Minibinder variants against a DUF3168 domain-containing protein

Target, DUF3168 domain-containing protein: MTYSPKIELVSTLNSSALIKSLASGGIHNLVANDVSAFPRVVFSEIQDADADFADNKVYSFEVRYQISIFTQASTRGKETAIAAEIDRLMREIGYSRYDSQDLYETDTKVFHKARRYKKTYYQEGK

Starting minibinder: SRLAALLVRIVDRIDREAAERGASEELTEKFIAALVDAGREELTEEDIERAAREVERQVPEEESPVLDELRDAVLEELRAFR

Modelled complex:
């Protein structure tokens, strides 16, 4: 059995009919390469956490993701429902939210809710 | 899915009612979040009432009447959806 945090995350986010219904701009890794409709969701792995070390009996590592929701004024009302659904899904697969920031880009008039999630994965010798 | 369709209708209804009644953003956000969290395979009247009670404990007392109105609007949406 293969453990892939990215495959787990992508399959989880893509499983949500609610996100699909509300986020016309879709779900993207790292950046939306083309201008997408709003709302849109962008996720990326966070590499600012210290690496976990394996011990002799139990191997574990921590994975962190930022999941960002981008909206404009006309779609701002959908942000909360998308954010709540993402929180619910991430909790279901064992992530804990540890940061949430609300940002606004004045030049593009884009609202940005950035949330960070972390999970420890365990790999046992069997 | 049928649950997702219901939740979309509920979010749209809460947005309209909140705007009409001047509900705070904090109240609206907390109630929407509680409803999305409550829905697993279905959303029941009990789930909606429990979500409203949870939010009531988290918001100022003076917002309870507006929360009651939002709850009732959501119950109305659920009943119409059935």

All structures and mutational effects described here came from computational assessment of the interface, and none was measured in an experiment.

The first variant changed binder alanine 33 to tryptophan and valine 36 to tyrosine. Its predicted affinity was lower than that of the parent, meaning the best design so far, here the starting sequence. In the parent's second helix, Val36 lay against target Leu18, Ala84 and Glu85, while Ala33 just grazed target Ala84. The variant could not be placed reliably on the target, perhaps because two aromatic rings were too bulky for this close approach between helices.

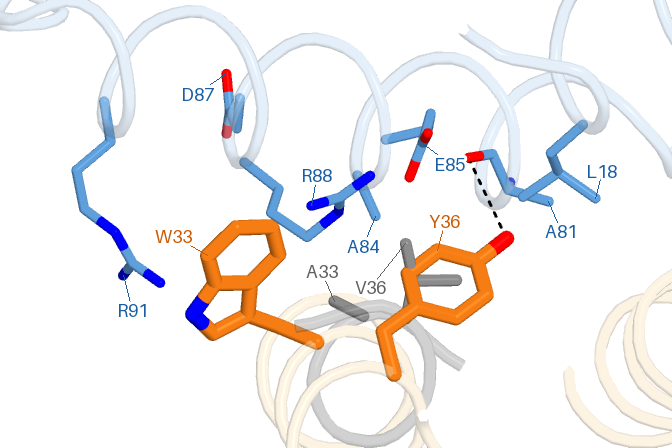
Valine 36 to tyrosine and alanine 33 to tryptophan near target Leu18, Ala84 and Glu85, with old side chains in gray, new ones in orange and target residues in blue. Dashes in these pictures mark polar contacts in a single prediction; the text follows the consensus of the predictions, so the two can differ.

Changing leucine 7 to methionine, in the binder's first helix, gave a much higher predicted affinity. Both side chains rested on target Leu18, but with methionine, binder Val8 also reached target Ser21, and binder Val11 settled against target Gly77 and Lys78. A salt bridge from binder Asp37 to target Arg91 was lost. The flexible, unbranched methionine may have let the helix seat more closely while keeping its hydrophobic contact. This variant became the parent.

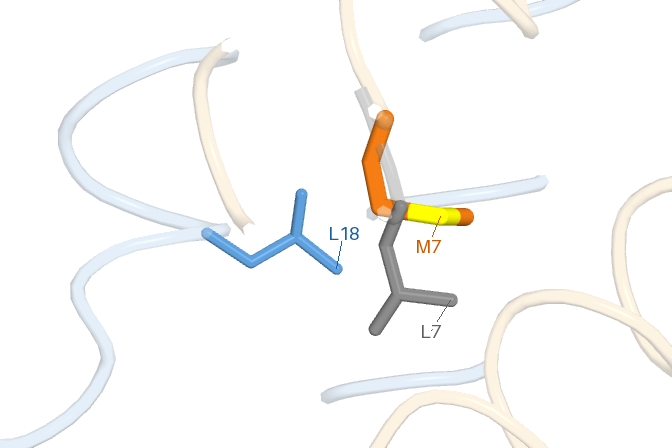
Leucine 7 to methionine beside target Leu18.

With glutamate 29 to aspartate and alanine 33 to serine, both in the second helix, predicted affinity fell sharply. Binder Glu29 had leaned on target Thr80, and Ala33 had lightly touched target Thr80 and Ala84. No dependable model of the new complex emerged. Shortening one side chain and making the other polar could each have weakened this patch.

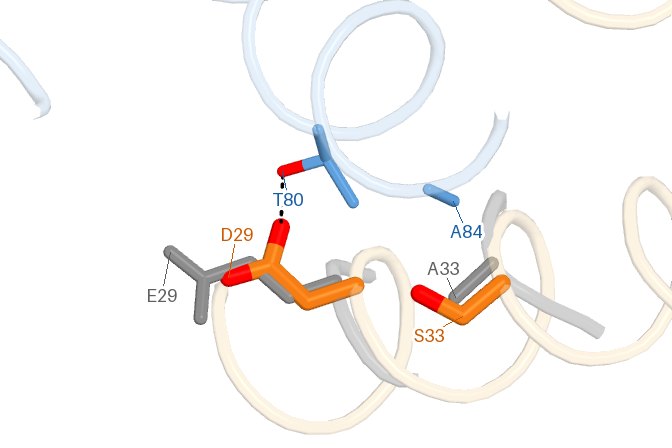
Glutamate 29 to aspartate and alanine 33 to serine, with target Thr80 and Ala84.

Aspartate 37 to leucine, combined with glycine 39 to alanine, raised predicted affinity. In the second helix, Asp37 had only brushed target Ala84 and Arg88, whereas Leu37 lay against Arg88, whose long hydrocarbon stem can offer a nonpolar surface. Binder position 39, in a loop, made no lasting target contact in either form. Although binder Arg40 lost a salt bridge to target Glu92, the variant came out ahead and both mutations were carried forward.

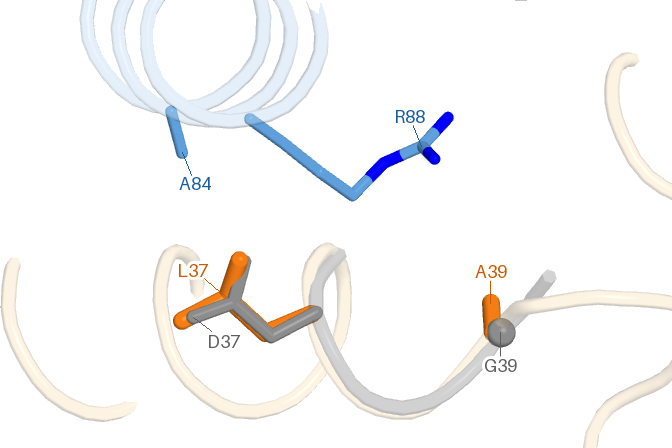
Aspartate 37 to leucine and glycine 39 to alanine, with target Ala84 and Arg88.

Glutamate 25 to glutamine left predicted affinity essentially unchanged. Glu25, in the binder's second helix, had formed a salt bridge with target Arg76, which the neutral glutamine hardly reached. The charge pair evidently added little, as is common where water competes for both partners. The parent was retained.

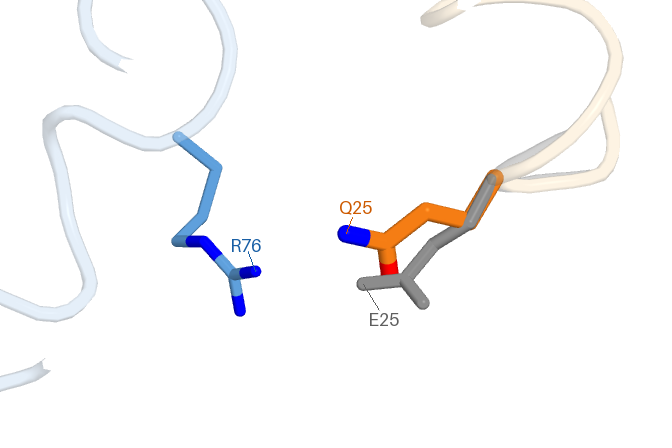
Glutamate 25 to glutamine near target Arg76.

A variant pairing isoleucine 10 to valine with glutamate 29 to aspartate had much lower predicted affinity. Position 10, in the first helix, had no steady contact with the target before or after. Asp29 stayed against target Thr80 and even added a hydrogen bond to it. However, binder Val11 came away from target Gly77 and Lys78, and binder Asp15 lost its hydrogen bond to the Gly77 backbone. Either mutation might have disturbed the seating of the first helix.

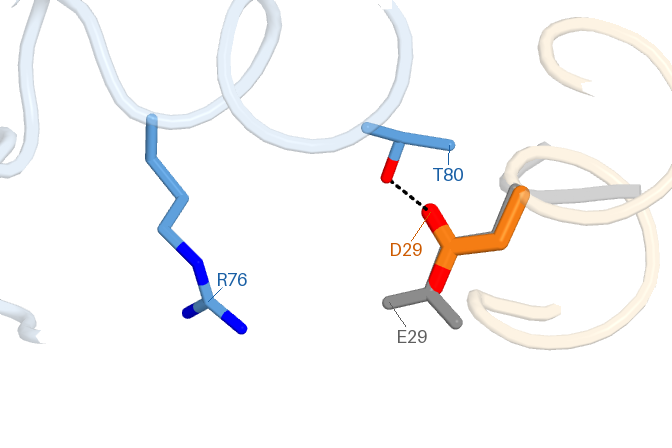
Glutamate 29 to aspartate, with target Arg76 and Thr80.

Predicted affinity was higher after changing alanine 51 to valine and leucine 78 to valine. These binder positions, in the third and fourth helices respectively, had no persistent target contact in either design, so the contacts did not explain the gain. An effect on the binder's own packing was possible. Both valines entered the parent.

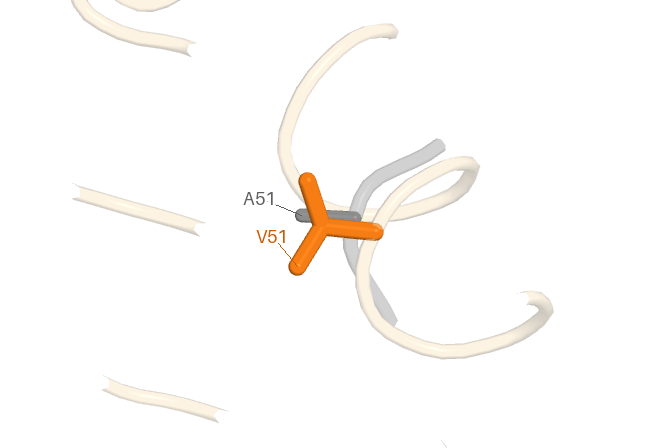
Alanine 51 to valine, with no target residue close enough to be drawn.

Alanine 4 to glycine together with valine 36 to isoleucine lowered predicted affinity greatly. Ala4, in the first helix, had sat against target Ala17, which glycine scarcely touched. Ile36 kept valine's contacts with target Leu18, Ala81, Ala84 and Glu85, but the binder shifted. Its Val8 left target Leu22 for Leu18, and its Val11 lost target Gly77 and Lys78. New hydrogen bonds, from binder Glu29 to target Thr80 and from the binder Leu37 backbone to target Arg91, did not compensate. The missing methyl at position 4 or the extra one at 36 could have caused the movement.

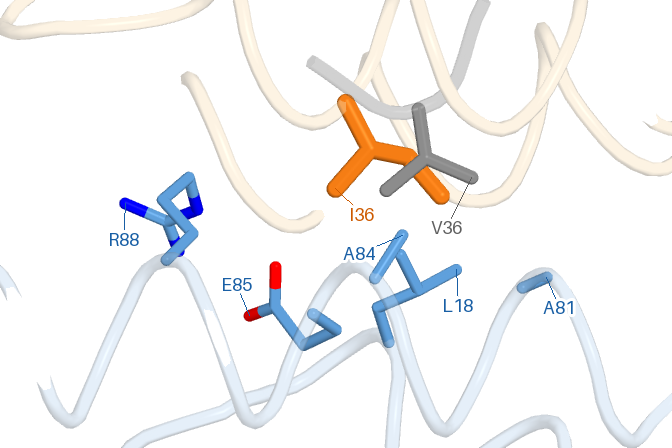
Valine 36 to isoleucine among target Leu18, Ala81, Ala84 and Glu85.

For alanine 4 to phenylalanine plus glutamate 29 to methionine, predicted affinity was far below the parent's. The original residues had met target Ala17 and Thr80, respectively, and the variant had no trustworthy bound arrangement. The ring may have been too large for the space beside target Ala17, though losing the binder's glutamate could also have been responsible.

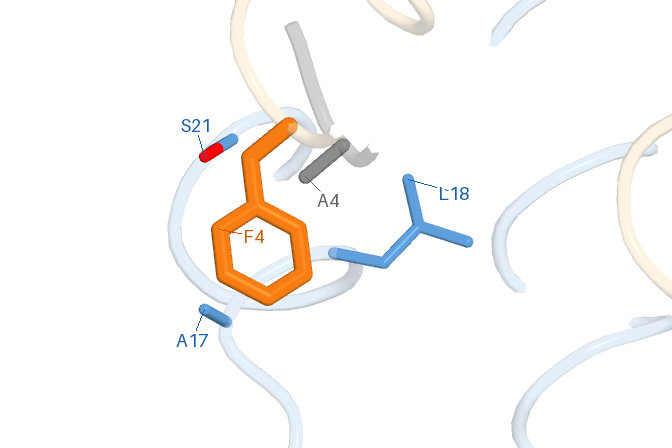
Alanine 4 to phenylalanine, with target Ala17, Leu18 and Ser21.

Returning leucine 37 to aspartate made predicted affinity much lower. The aspartate gave up leucine's contact with target Arg88 and formed a salt bridge with target Arg91. Binder Val11 moved from target Gly77 and Lys78 to Ala81, and binder Val8 lost target Ser21. Because Ala39 remained, this variant isolated the value of Leu37. Nonpolar contact here appeared to support the fit of the first helix better than a charge pair did.

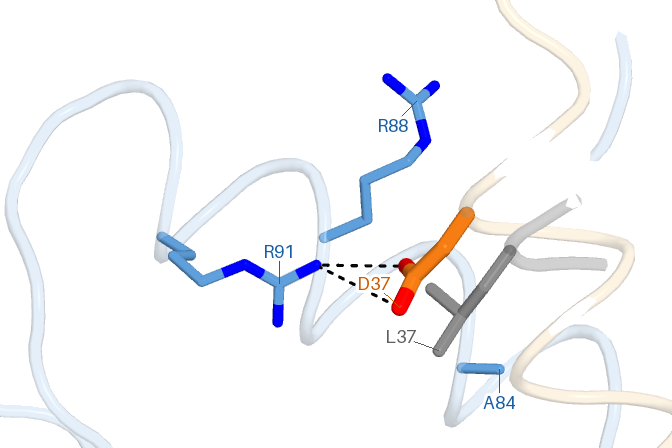
Leucine 37 to aspartate, with target Ala84, Arg88 and Arg91.

Glutamate 25 to aspartate was then combined with valine 36 to tryptophan, and predicted affinity dropped steeply. In the parent, Glu25 paired with target Arg76 and Val36 nestled among target Leu18, Ala81, Ala84 and Glu85. The variant's position on the target was uncertain. Since position 25 had already tolerated losing its charge, crowding by the tryptophan was the likelier cause.

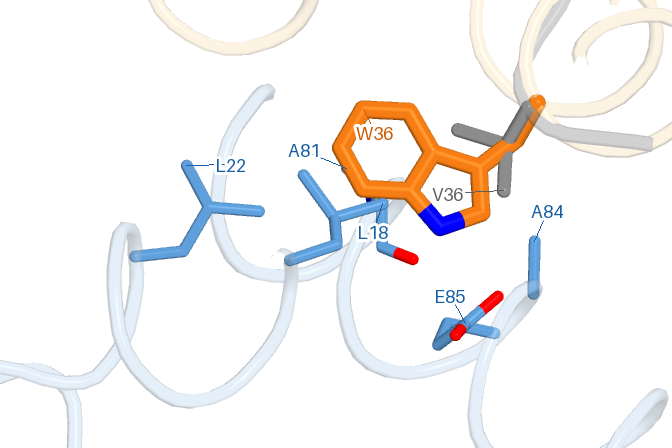
Valine 36 to tryptophan, laid onto the parent's pose, with target Leu18, Ala81, Ala84 and Glu85.

Alanine 33 to glutamate made little difference to predicted affinity. The alanine had skimmed target Thr80 and Ala84, and the longer glutamate made fuller contact with Ala84. There seemed to be room for a flexible, charged side chain here, but no net benefit, and the parent kept Ala33.

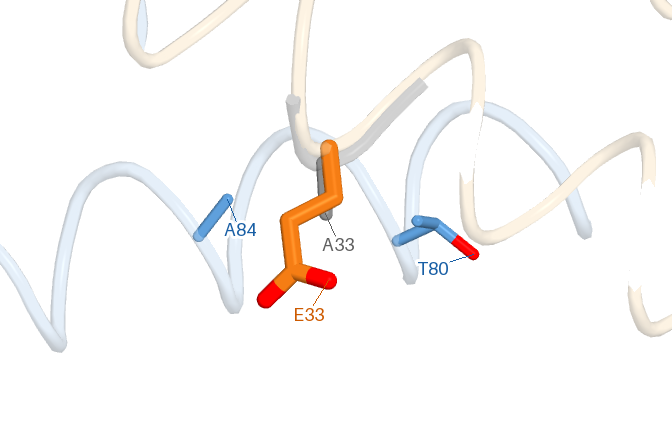
Alanine 33 to glutamate beside target Thr80 and Ala84.

The single mutation of glutamate 29 to threonine produced a far lower predicted affinity. Glu29 had lain along target Thr80, and with threonine the complex could not be modelled with confidence. This showed that position 29 was sensitive on its own. Threonine is shorter, uncharged and less favorable in a helix, so reach, charge or helix stability could have mattered.

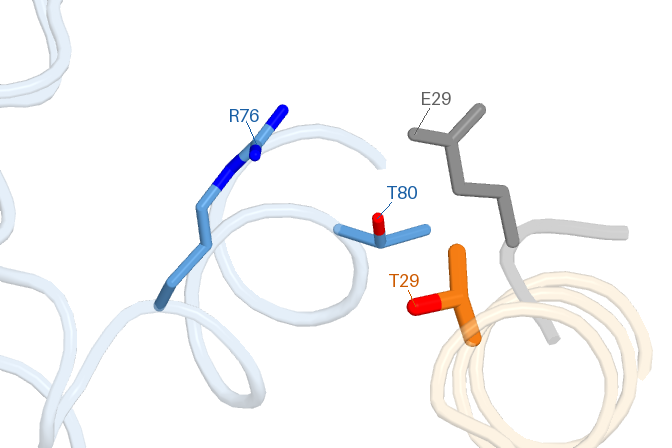
Glutamate 29 to threonine, with target Arg76 and Thr80.

Predicted affinity stayed about level with alanine 5 to arginine and alanine 73 to glycine. These positions, in the binder's first and fourth helices, did not consistently touch the target in either form, which fitted the neutral result. Neither mutation was kept.

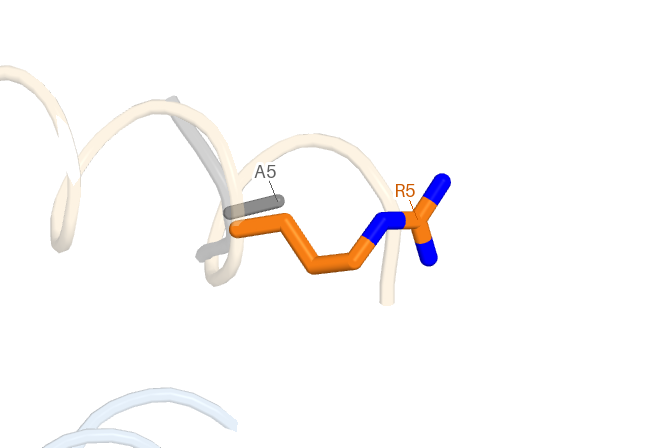
Alanine 5 to arginine, with no target residue within drawing range.

A variant carrying valine 8 to alanine and alanine 33 to glycine was predicted to have much lower affinity. Val8 had rested against target Ser21 and Leu22, whereas alanine only skirted these and Leu18. Gly33, like the alanine before it, lay at the margin of target Thr80 and Ala84. Binder Arg40 no longer sat near the like-charged target Arg88, but any relief was outweighed. Lost hydrophobic contact at position 8 was a plausible cause, as was glycine loosening the second helix.

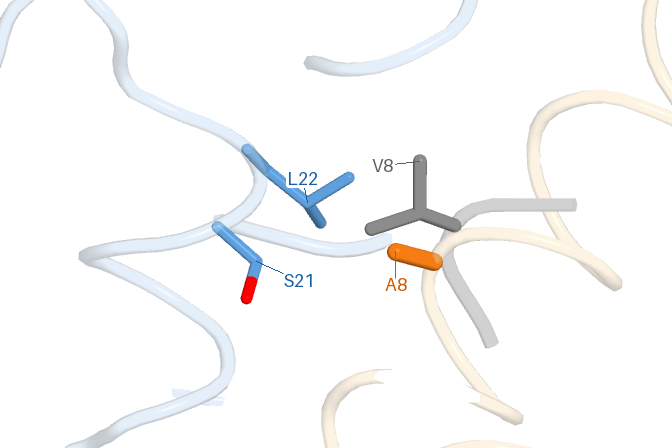
Valine 8 to alanine, with target Ser21 and Leu22.

Mutating valine 11 to threonine and isoleucine 32 to valine also reduced predicted affinity by a wide margin. Val11 had covered target Gly77 and Lys78, while Thr11 met Ala81 instead. Val32, in the second helix, retained target Thr80 and Ala81 but no longer reached Gly77. Binder Asp15 lost its hydrogen bond to the Gly77 backbone, and binder Val8 left target Ser21. Glycine has no side chain, so covering it probably depended on close nonpolar packing from the binder, which either mutation could have spoiled.

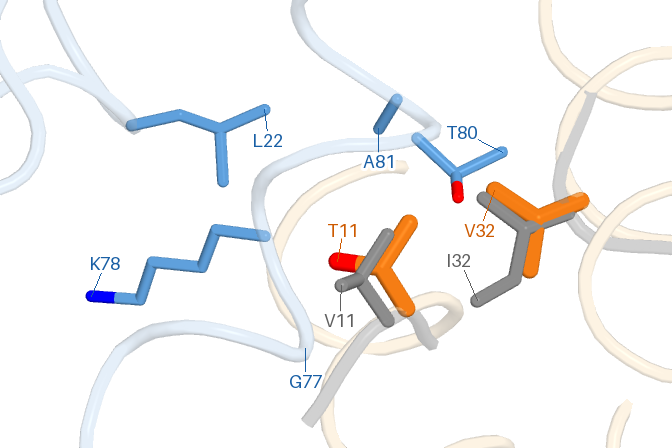
Isoleucine 32 to valine and valine 11 to threonine, with target Gly77, Lys78, Thr80 and Ala81.

With aspartate 12 to tyrosine and aspartate 15 to threonine, both in the first helix, predicted affinity was much lower. Asp12 had made only glancing contact with target Lys78, while Asp15 had hydrogen bonded to the target Gly77 backbone. No reliable complex was obtained. A carboxylate suits an exposed backbone amide, so replacing Asp15 may have removed an anchor, although the bulky tyrosine could not be excluded.

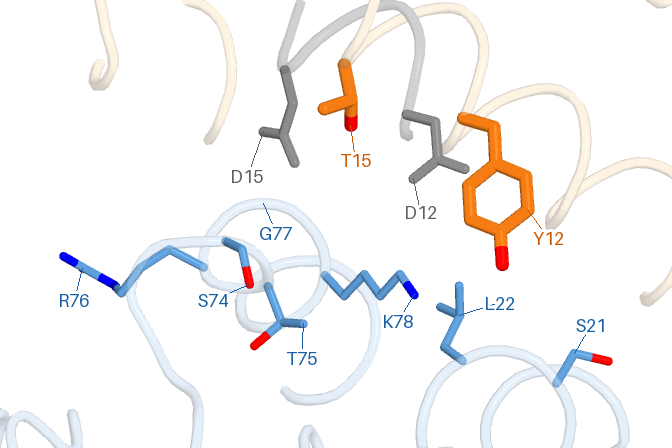
Aspartate 15 to threonine and aspartate 12 to tyrosine, with target Arg76, Gly77 and Lys78.

Alanine 4 to lysine and glutamate 29 to lysine together caused a large fall in predicted affinity. The parent's residues had contacted target Ala17 and Thr80, and the variant found no well-defined placement. Lysine may have been too long for position 4, and at position 29 it would have brought positive charge toward target Arg76.

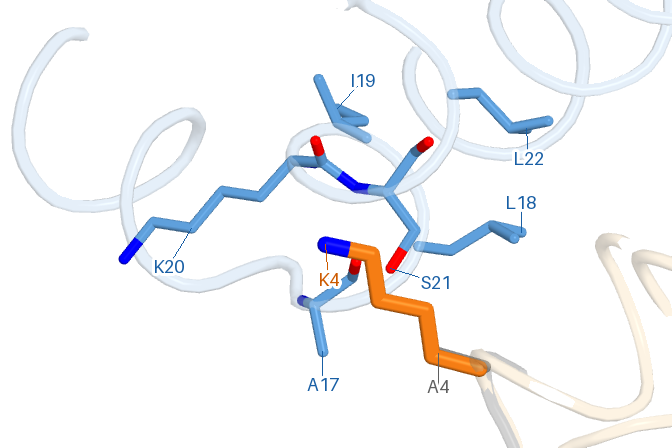
Alanine 4 to lysine, laid onto the parent's pose, with target Ala17, Leu18 and Ser21.

Isoleucine 32 to threonine with leucine 37 to glutamate gave a lower predicted affinity. Thr32 kept target Thr80 and Ala81 but lost Gly77, and Glu37 traded contact with target Arg88 for a salt bridge to Arg91. As with aspartate at 37, binder Val11 moved from target Gly77 and Lys78 to Ala81, and binder Val8 lost target Ser21. The repeated pattern suggested that pairing with Arg91 favored a poorer fit, though Thr32 may have contributed.

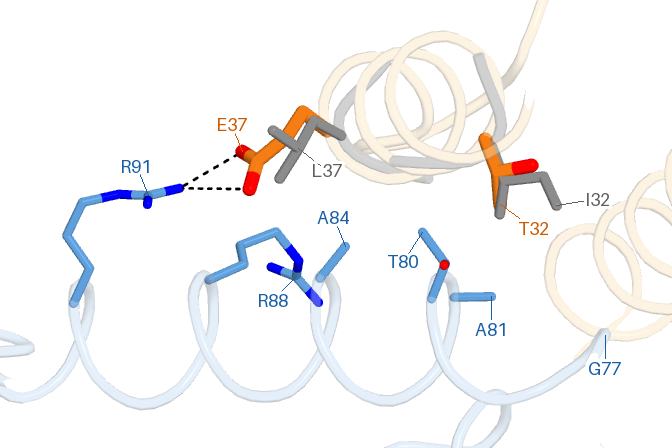
Isoleucine 32 to threonine and leucine 37 to glutamate, with target Gly77, Thr80, Ala81, Arg88 and Arg91.

The best design overall carried Met7, Leu37, Ala39, Val51 and Val78. Its interface was modelled confidently, and its predicted affinity was much higher than that of the starting design.

Final minibinder: SRLAALMVRIVDRIDREAAERGASEELTEKFIAALVLAAREELTEEDIERVAREVERQVPEEESPVLDELRDAVLEEVRAFR

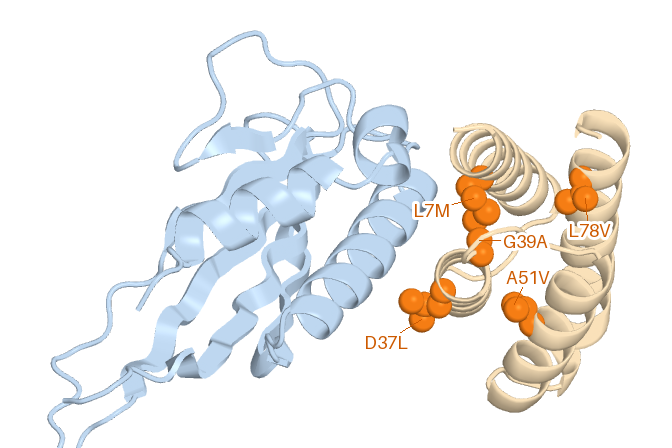
The final complex, with the target in pale blue, the binder in pale orange and side chains that differ from the start as orange spheres.

Overall, the predictions favored closely fitted, mostly nonpolar side chains on the binder's first two helices. Single mutations gave the clearest support to flexible Met7 on target Leu18, hydrophobic Leu37 on target Arg88 and Glu29 along target Thr80. Paired mutations suggested keeping small Ala4 against target Ala17, Val8 against target Ser21 and Leu22, and compact Val36 between target Leu18 and Ala84. They also favored nonpolar Val11 and Ile32 around target Gly77, with Asp15 hydrogen bonded to its backbone. Binder position 25 accepted glutamine and position 33 glutamate, without gain. The predictions argued against bulky residues at binder positions 4 and 36, glycine in the contacting helices, replacement of Glu29, and an acidic residue at 37, whose salt bridge to target Arg91 came with lost packing along the first helix.